Client: The target is a winged helix-turn-helix transcriptional regulator from a Methanomassiliicoccales archaeon.

Target sequence: MRGVERNRIAVFLIDPVVLYILAATSKRCLTVSEIAPVVNLPAATCYKLIYQMDKLGLVAFCGNGRNNGRGKAAAYTSVLKEMHLEMKNSVIVLRVTWKNGTSDEFRKDLVPQTAEKVTYGTMGVMPSEADAASE

Starting nanobody, numbered sequentially along the chain: QVQLQESGGGLVQSGGSLRLSCAASRNISSLFAVGWYRQAPGNQRELVASILDDDTTYYVDSVKGRFTISRDIAENTVYLQMNSLNPEDTAVYYCKGEEILDDEKYEYWGKGTQVTVSS

Modelled complex:
């Protein structure tokens, strides 16, 4: 999951719905049908989101849930132990601790630096602009 | 209720290429995920690659850069292009489709196709 998957993981970890799922499954092993109403999602949406979270390693299979068909009621639990989100100016820093004891840090500058503008001071006169939009 | 039929397996020398096909009996756009799994003797069946209905893909680390999953909705088929094969890729490869109907997830499996990579 290294490389390109790190960007996907960071994007998921700042999604409020994903965080809600991680919270709901932090100490419980739940099927998708049990998660969906807790996070107020349609079942199909929840299945697809859990599928993606599982492939990204954010939740883990922890057994089969209710008896509505063997192997069709897979249950999942969060692999996240602790998360810290910090925003300082334009930079987001996300620090995560996983239940296996390892940690990761994700960092993104949301706003590229702009060139400094030069001000003309208090002269009061500036060059006029011509509107040449029409041909 | 979806039938999946794999094809394209066979014997290939190390370093060679194969393309697996998984033909579906119904429109594959109704499957939210289609995946290729493999099972070598004495091992558990494990994911190789999957593709979602929005064409998002996932790969196990051991095949990244060598294998490519794709789909053709018009031909109702999912492909696994396998390049730079080595003997550790030897396994039966299965196609799995996943569908949501009436808030229930259904899984469909093909019968598998053998891939054998000789040294």
């Amino acid at each position: 999951m290294r490389g390109v998957e790190r960007n996907r993981i960071a994007v998921f970890l700042i999604d409020p719905v994903v965080l809600y799922i991680l919270a709901a499954t932090s100490k419980r092993c739940l099927t998708v049908s049990e998660i969906a109403p807790v996070v107020n999602l349609p079942a199909a949406t929840c299945y697809k989101l859990i599928y993606q979270m599982d492939k990204l390693g954010l939740v883990a299979f922890c057994g089969n849930g209710r008896n509505n068909g063997r192997g069709k009621a897979a249950a999942y639990t969060s692999v996240l132990k602790e998360m810290h989100l910090e925003m300082k100016n334009s930079v987001i820093v996300l620090r995560v601790t996983w239940k296996n004891g390892t940690s990761d840090e994700f960092r993104k500058d949301l706003v590229p630096q702009t060139a400094e503008k030069v001000t003309y001071g208090t002269m009061g006169v500036m060059p006029s602009e011509a509107d040449a939009a029409s041909e | 209720q979806v039938q999946l039929q794999e094809s394209g397996g066979g014997l290939v020398q190390s370093g060679g290429s194969l393309r697996l096909s998984c033909a579906a009996s119904r429109n594959i756009s109704s499957l939210f995920a289609v995946g290729w799994y493999r099972q070598a003797p004495g091992n558990q069946r494990e994911l190789v690659a999957s593709i979602l209905d929005d064409d998002t893909t996932y790969y196990v680390d051991s095949v990244k850069g060598r294998f490519t999953i794709s789909r053709d909705i018009a031909e109702n088929t999912v492909y696994l292009q396998m390049n730079s094969l080595n003997p550790e890729d030897t396994a039966v490869y299965y196609c799995k489709g996943e569908e949501i109907l009436d808030d229930e997830k259904y899984e469909y499996w093909g019968k598998g196709t053998q891939v054998t990579v000789s040294s």

Consultant: All structures and binding effects here come from a computer model, not from measurement.

Client: What does E104Y do in the binder's CDR3?

Consultant: It is predicted to impair binding. The glutamate hydrogen-bonds to target N68, whereas tyrosine lies against R66, N67, N68 and G71 through A73. In this setting, the broader contact may not repay the lost bond.

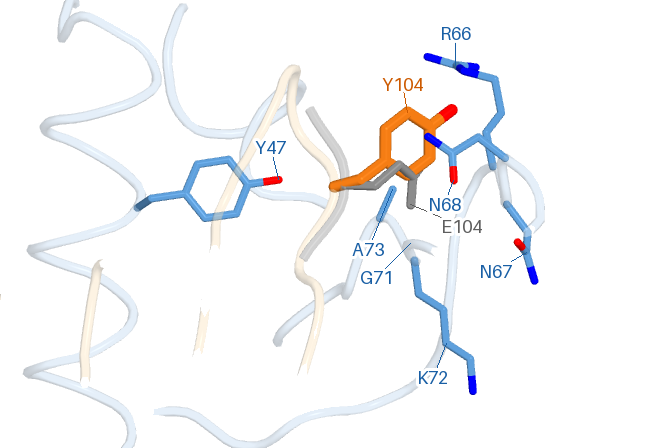
E104Y near target R66, N68 and K72, with the old binder laid onto the new pose, the old side chain gray, the new one orange and target residues blue. The close-ups each come from a single predicted structure, whose polar contacts are dashed; only those that persist from model to model count as bonds in the text.

Client: What about Y58E, in CDR2?

Consultant: Predicted affinity is far lower. The tyrosine rests against target Y51, Q52, K55 and L56 and hydrogen-bonds to Q52. With glutamate, the model finds no reliable binding arrangement, which suggests that a charge cannot replace that nonpolar surface.

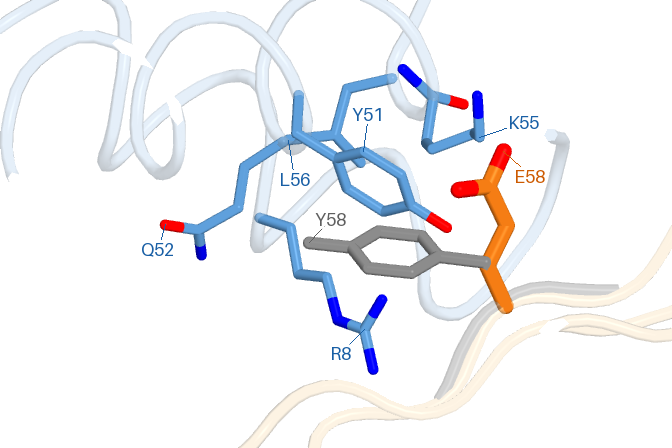
Y58E laid onto the earlier design's pose, with target Y51, Q52, K55 and L56.

Client: And its neighbor, with T57I?

Consultant: This edit is predicted to impair binding. Both residues hydrogen-bond to target R8 through their backbone, so the contacts do not explain the loss.

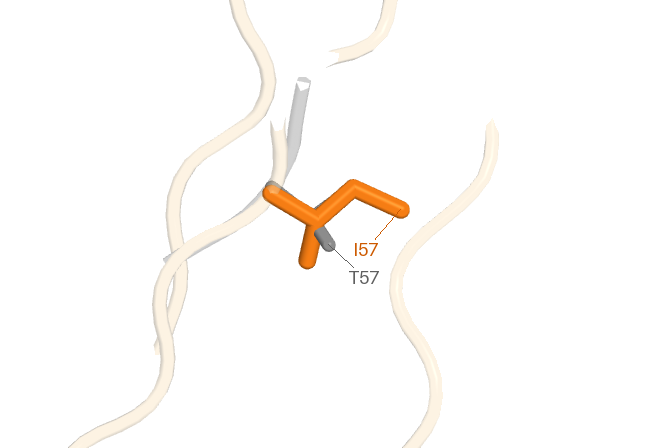
T57I, with no target residue close enough to be drawn.

Client: How does Y58D fare?

Consultant: Predicted affinity drops sharply, and the binder's placement becomes uncertain. Like glutamate, aspartate probably offers too little hydrophobic surface to cover the target patch around Q52 and L56, despite the positive K55 nearby.

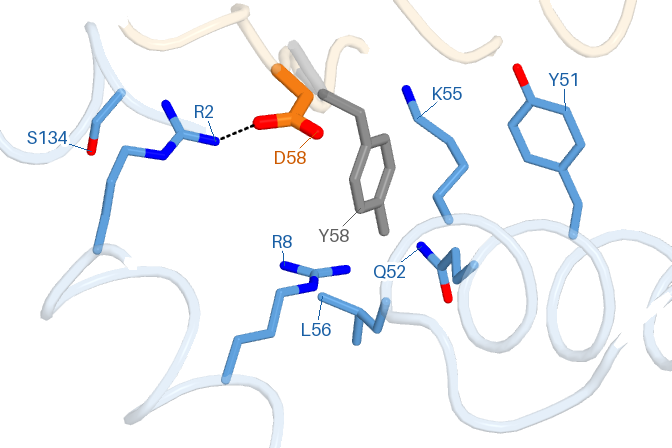
Y58D with target residues including R8, Y51, Q52, K55 and L56.

Client: What happens with D53H, also in CDR2?

Consultant: It is predicted to impair binding severely. The aspartate forms a salt bridge with target K48, and histidine yields no dependable model of the complex. A mostly neutral ring is presumably a poor substitute for that negative charge.

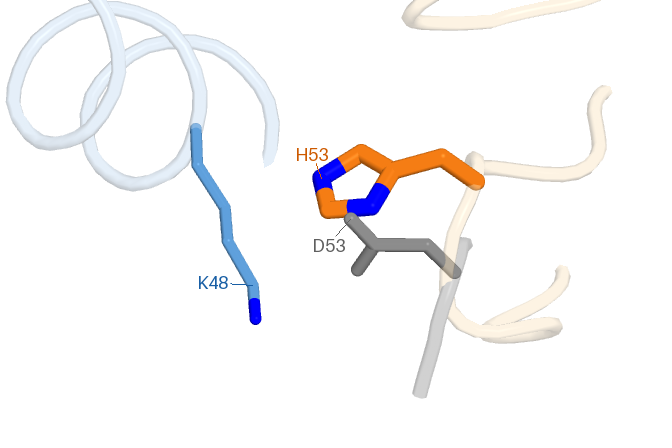
D53H beside target K48.

Client: Suppose the step is Y58A.

Consultant: Predicted affinity is much lower, with no convincing fit to the target. Alanine adds no charge, so losing the tyrosine's bulk against target Y51, Q52, K55 and L56 seems damaging in itself.

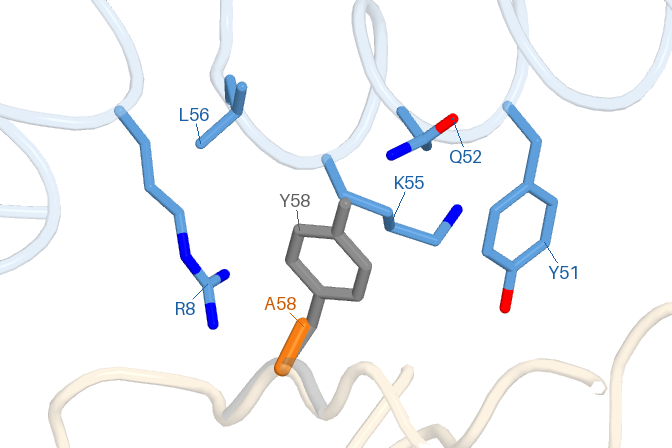
Y58A laid onto the earlier design's pose, with target Y51, Q52, K55 and L56.

Client: What does I100V do in CDR3?

Consultant: It is predicted to improve binding, and this design becomes the current lead. Valine touches target A44 and Y47 just as isoleucine does. Being one carbon smaller, it may fit more comfortably, though the contacts show no clear cause.

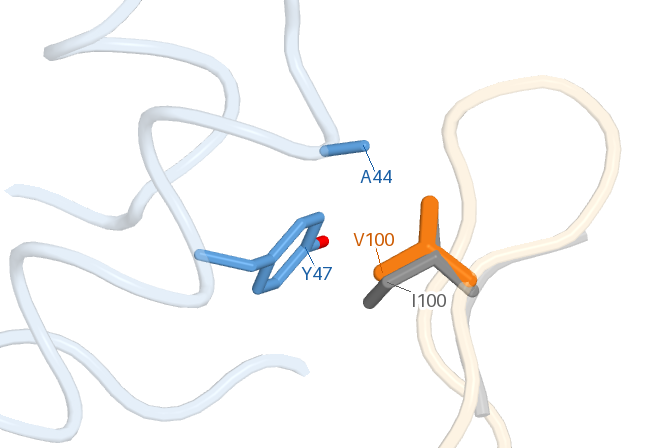
I100V beside target A44 and Y47.

Client: On that background, what about A33Y in CDR1?

Consultant: Predicted affinity falls a long way. Tyrosine touches target Y51, as alanine does, but the binder shifts. Its D54 loses a salt bridge to K48, T57 its backbone bond to R8, and Y58 its contact with Q52. The ring probably needs more room than this spot allows.

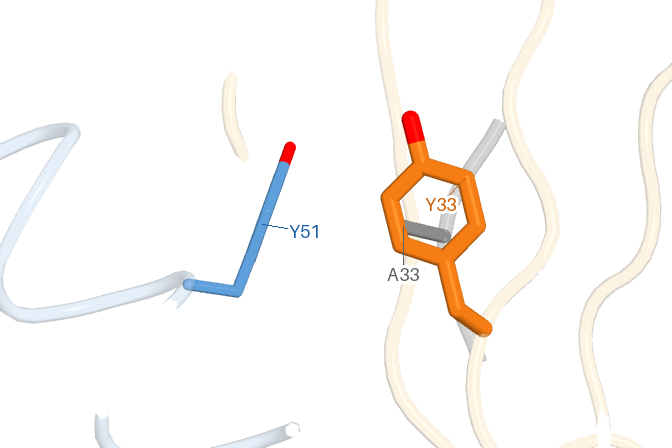
A33Y beside target Y51.

Client: And F32D, next door?

Consultant: That is predicted to impair binding greatly. The phenylalanine lies against target K48 and Y51, while aspartate leaves the model unsure where the binder sits. A short, charged side chain may be unable to fill that space.

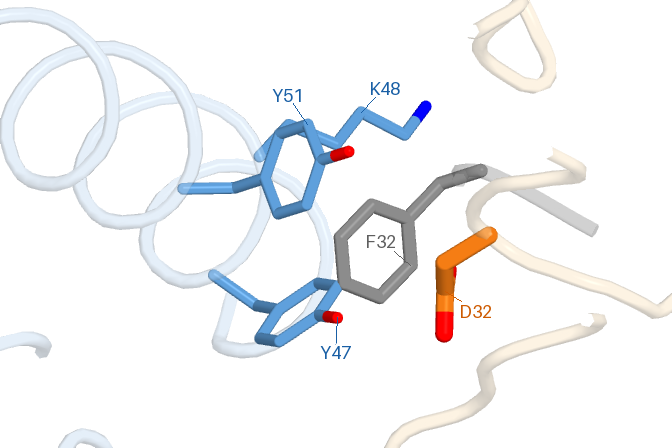
F32D with target Y47, K48 and Y51.

Client: Where does Y58L come out?

Consultant: Predicted affinity is higher, so the current lead now carries I100V and Y58L. In the preceding lead, tyrosine contacts target Q52, K55 and L56; leucine meets E5, Y51, Q52 and K55. The binder repositions, with framework Y37 hydrogen-bonding to K55 and L47 reaching V4, while contacts with A43 and A44 disappear. Leucine apparently supplies the hydrophobic bulk that alanine and the acids lack, without needing a ring.

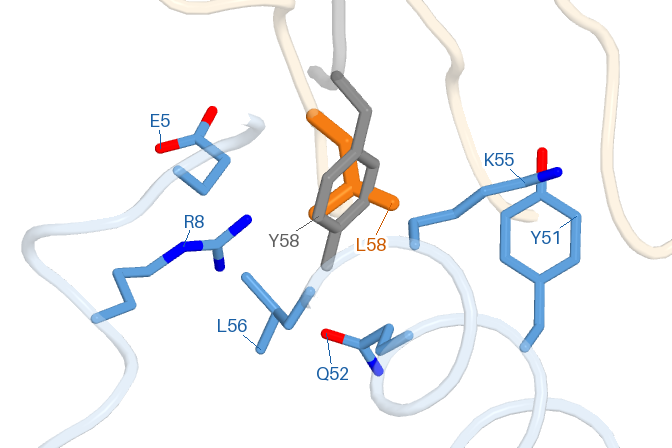
Y58L with target E5, Y51, Q52, K55 and L56.

Client: How about D53L?

Consultant: The edit is predicted to impair binding badly. The salt bridge to target K48 goes, and leucine makes no lasting contact. Binder F32 and L52 move against K48, but L58 and Y59 lose hold of E5. Taken with the histidine result, this points to a need for negative charge.

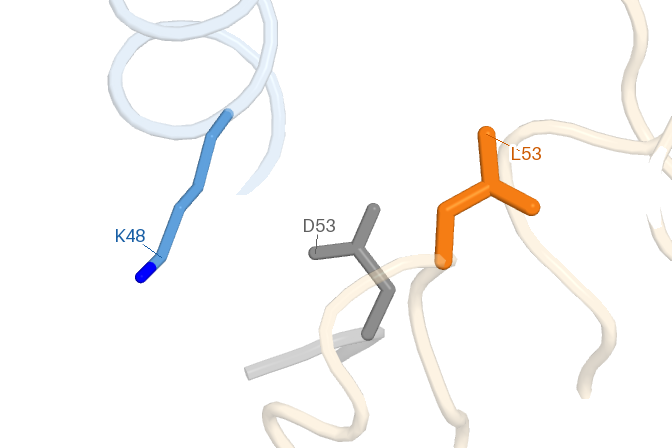
D53L beside target K48.

Client: What does E98W do in CDR3?

Consultant: Predicted affinity is far lower. The glutamate sits against target Y51, and with tryptophan no trustworthy arrangement emerges. Crowding by the large double ring is a plausible reason.

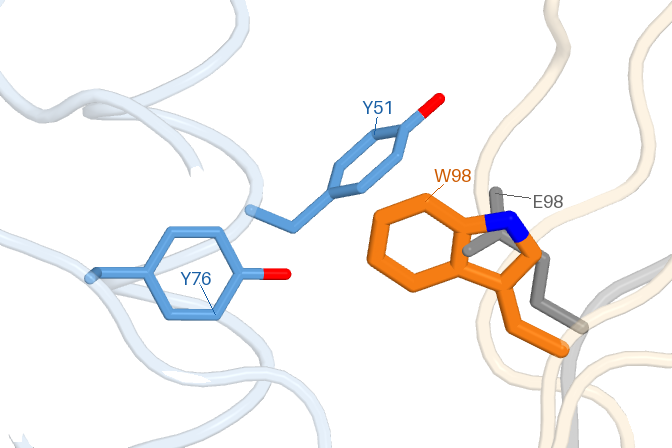
E98W with target Y51 and Y76.

Client: What if E104Y is made in the current lead?

Consultant: Here it is predicted to improve binding, and it joins I100V and Y58L in the current lead. The glutamate now only grazes the target, whereas tyrosine settles against R66, K72 and A73. Binder F32 and D54 also gain contact with K48, although T57 loses its bond to R8. Unlike in the starting design, there is no N68 hydrogen bond to give up, which may explain the reversal.

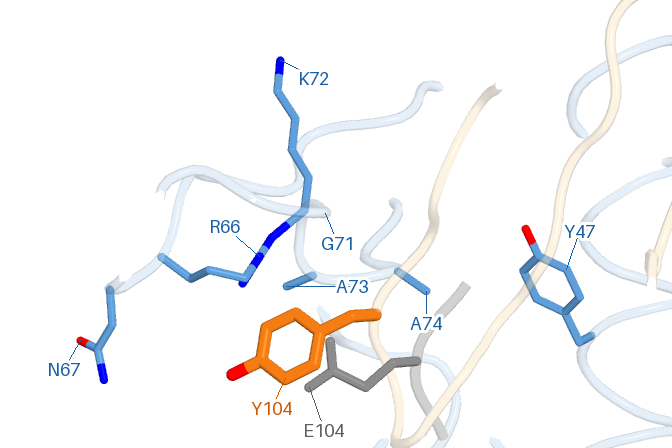
E104Y with target residues including R66, K72 and A73.

Client: And F32E?

Consultant: Predicted affinity is essentially unchanged, so the current lead keeps F32. Phenylalanine touches target Y47, K48 and Y51, and glutamate only Y47, but binder E98 gains a hydrogen bond to Y47 and contact with Y51, perhaps compensating. The contrast with aspartate could reflect glutamate's longer reach or the edits adopted since.

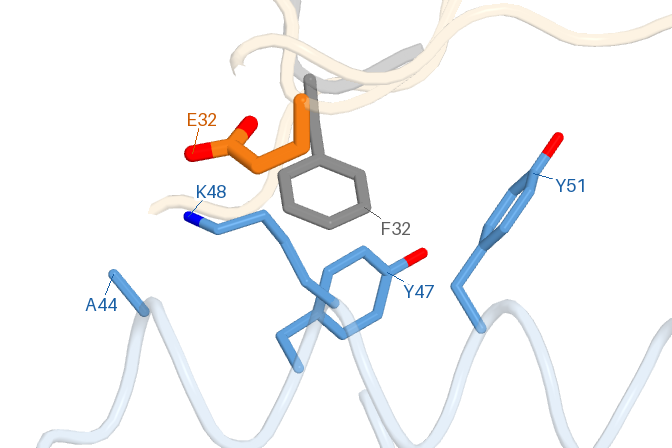
F32E with target A44, Y47, K48 and Y51.

Client: What about D103S, in CDR3?

Consultant: It is predicted to impair binding heavily. The aspartate hydrogen-bonds to target T31 and to both the side chain and backbone of S33. Serine keeps one bond to S33 and the backbone pairing with A74, but loses T31. Farther off, binder E46 loses its salt bridge to R2. A single hydroxyl probably cannot sustain the network that a carboxylate anchors.

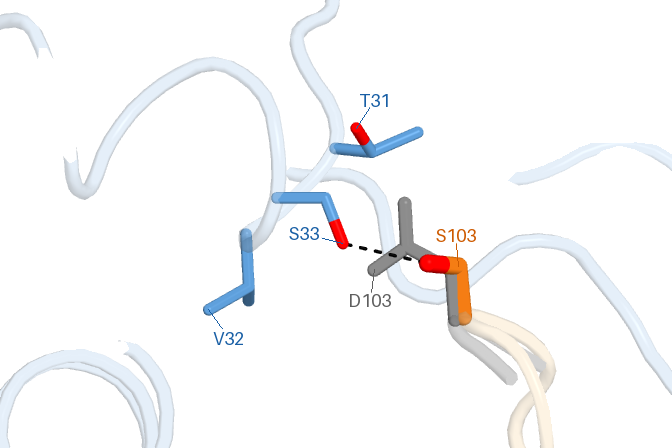
D103S with target T31, V32 and S33.

Client: How does A33L fare?

Consultant: Predicted affinity is much lower. Alanine fits against target Y51, but leucine gives no credible placement of the binder. As with tyrosine, the larger side chain probably lacks room.

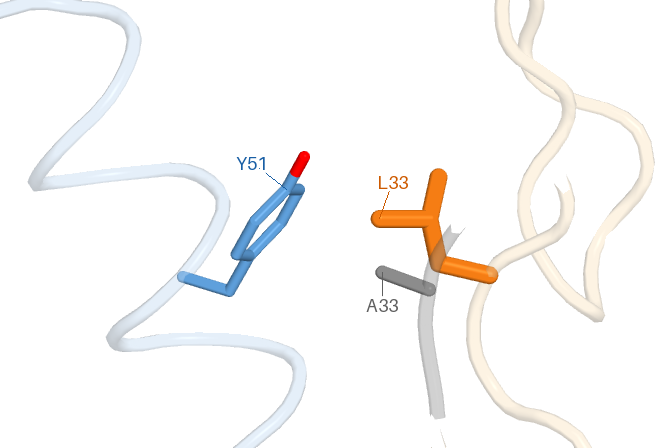
A33L beside target Y51.

Client: Which design is best overall?

Consultant: The one with Y58L, I100V and E104Y. Its predicted affinity is far higher than the starting nanobody's, and its interface is modelled with confidence.

Final sequence: QVQLQESGGGLVQSGGSLRLSCAASRNISSLFAVGWYRQAPGNQRELVASILDDDTTLYVDSVKGRFTISRDIAENTVYLQMNSLNPEDTAVYYCKGEEVLDDYKYEYWGKGTQVTVSS

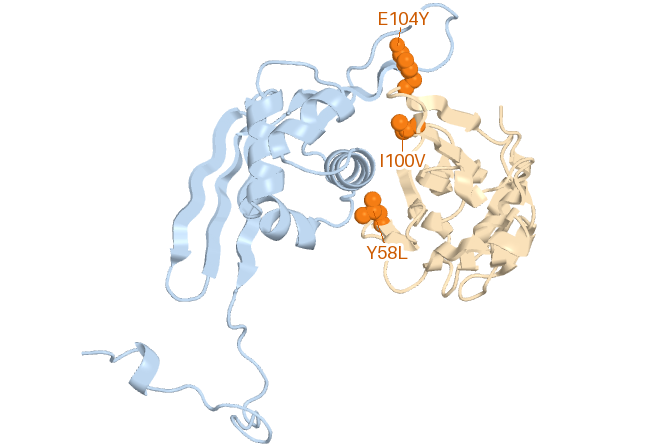
The final complex, with the target pale blue, the binder pale orange and the side chains that differ from the start as orange spheres.

Client: So what does this target want from a binder?

Consultant: The predictions favor a close fit over the target helix bearing Y47, K48, Y51, Q52 and K55. On the binder, that means a medium or large hydrophobic residue at 58, with leucine preferred, a small alanine at 33, and aspartate at 53 to pair with K48. Valine suits 100, and 32 accepts phenylalanine or, in the later design, glutamate.

On one flank, they favor D103 bonding to target T31 and S33, and Y104 against R66, K72 and A73, though that tyrosine helps only with the other edits present. On the other, binder E46, Y59, D61 and K64 hold the target's N-terminal stretch, a set of contacts that no step tests directly.

The predictions argue against bulk at 33, tryptophan at 98, alanine or acids at 58, aspartate at 32, isoleucine at 57, and giving up the aspartate at 53 or 103.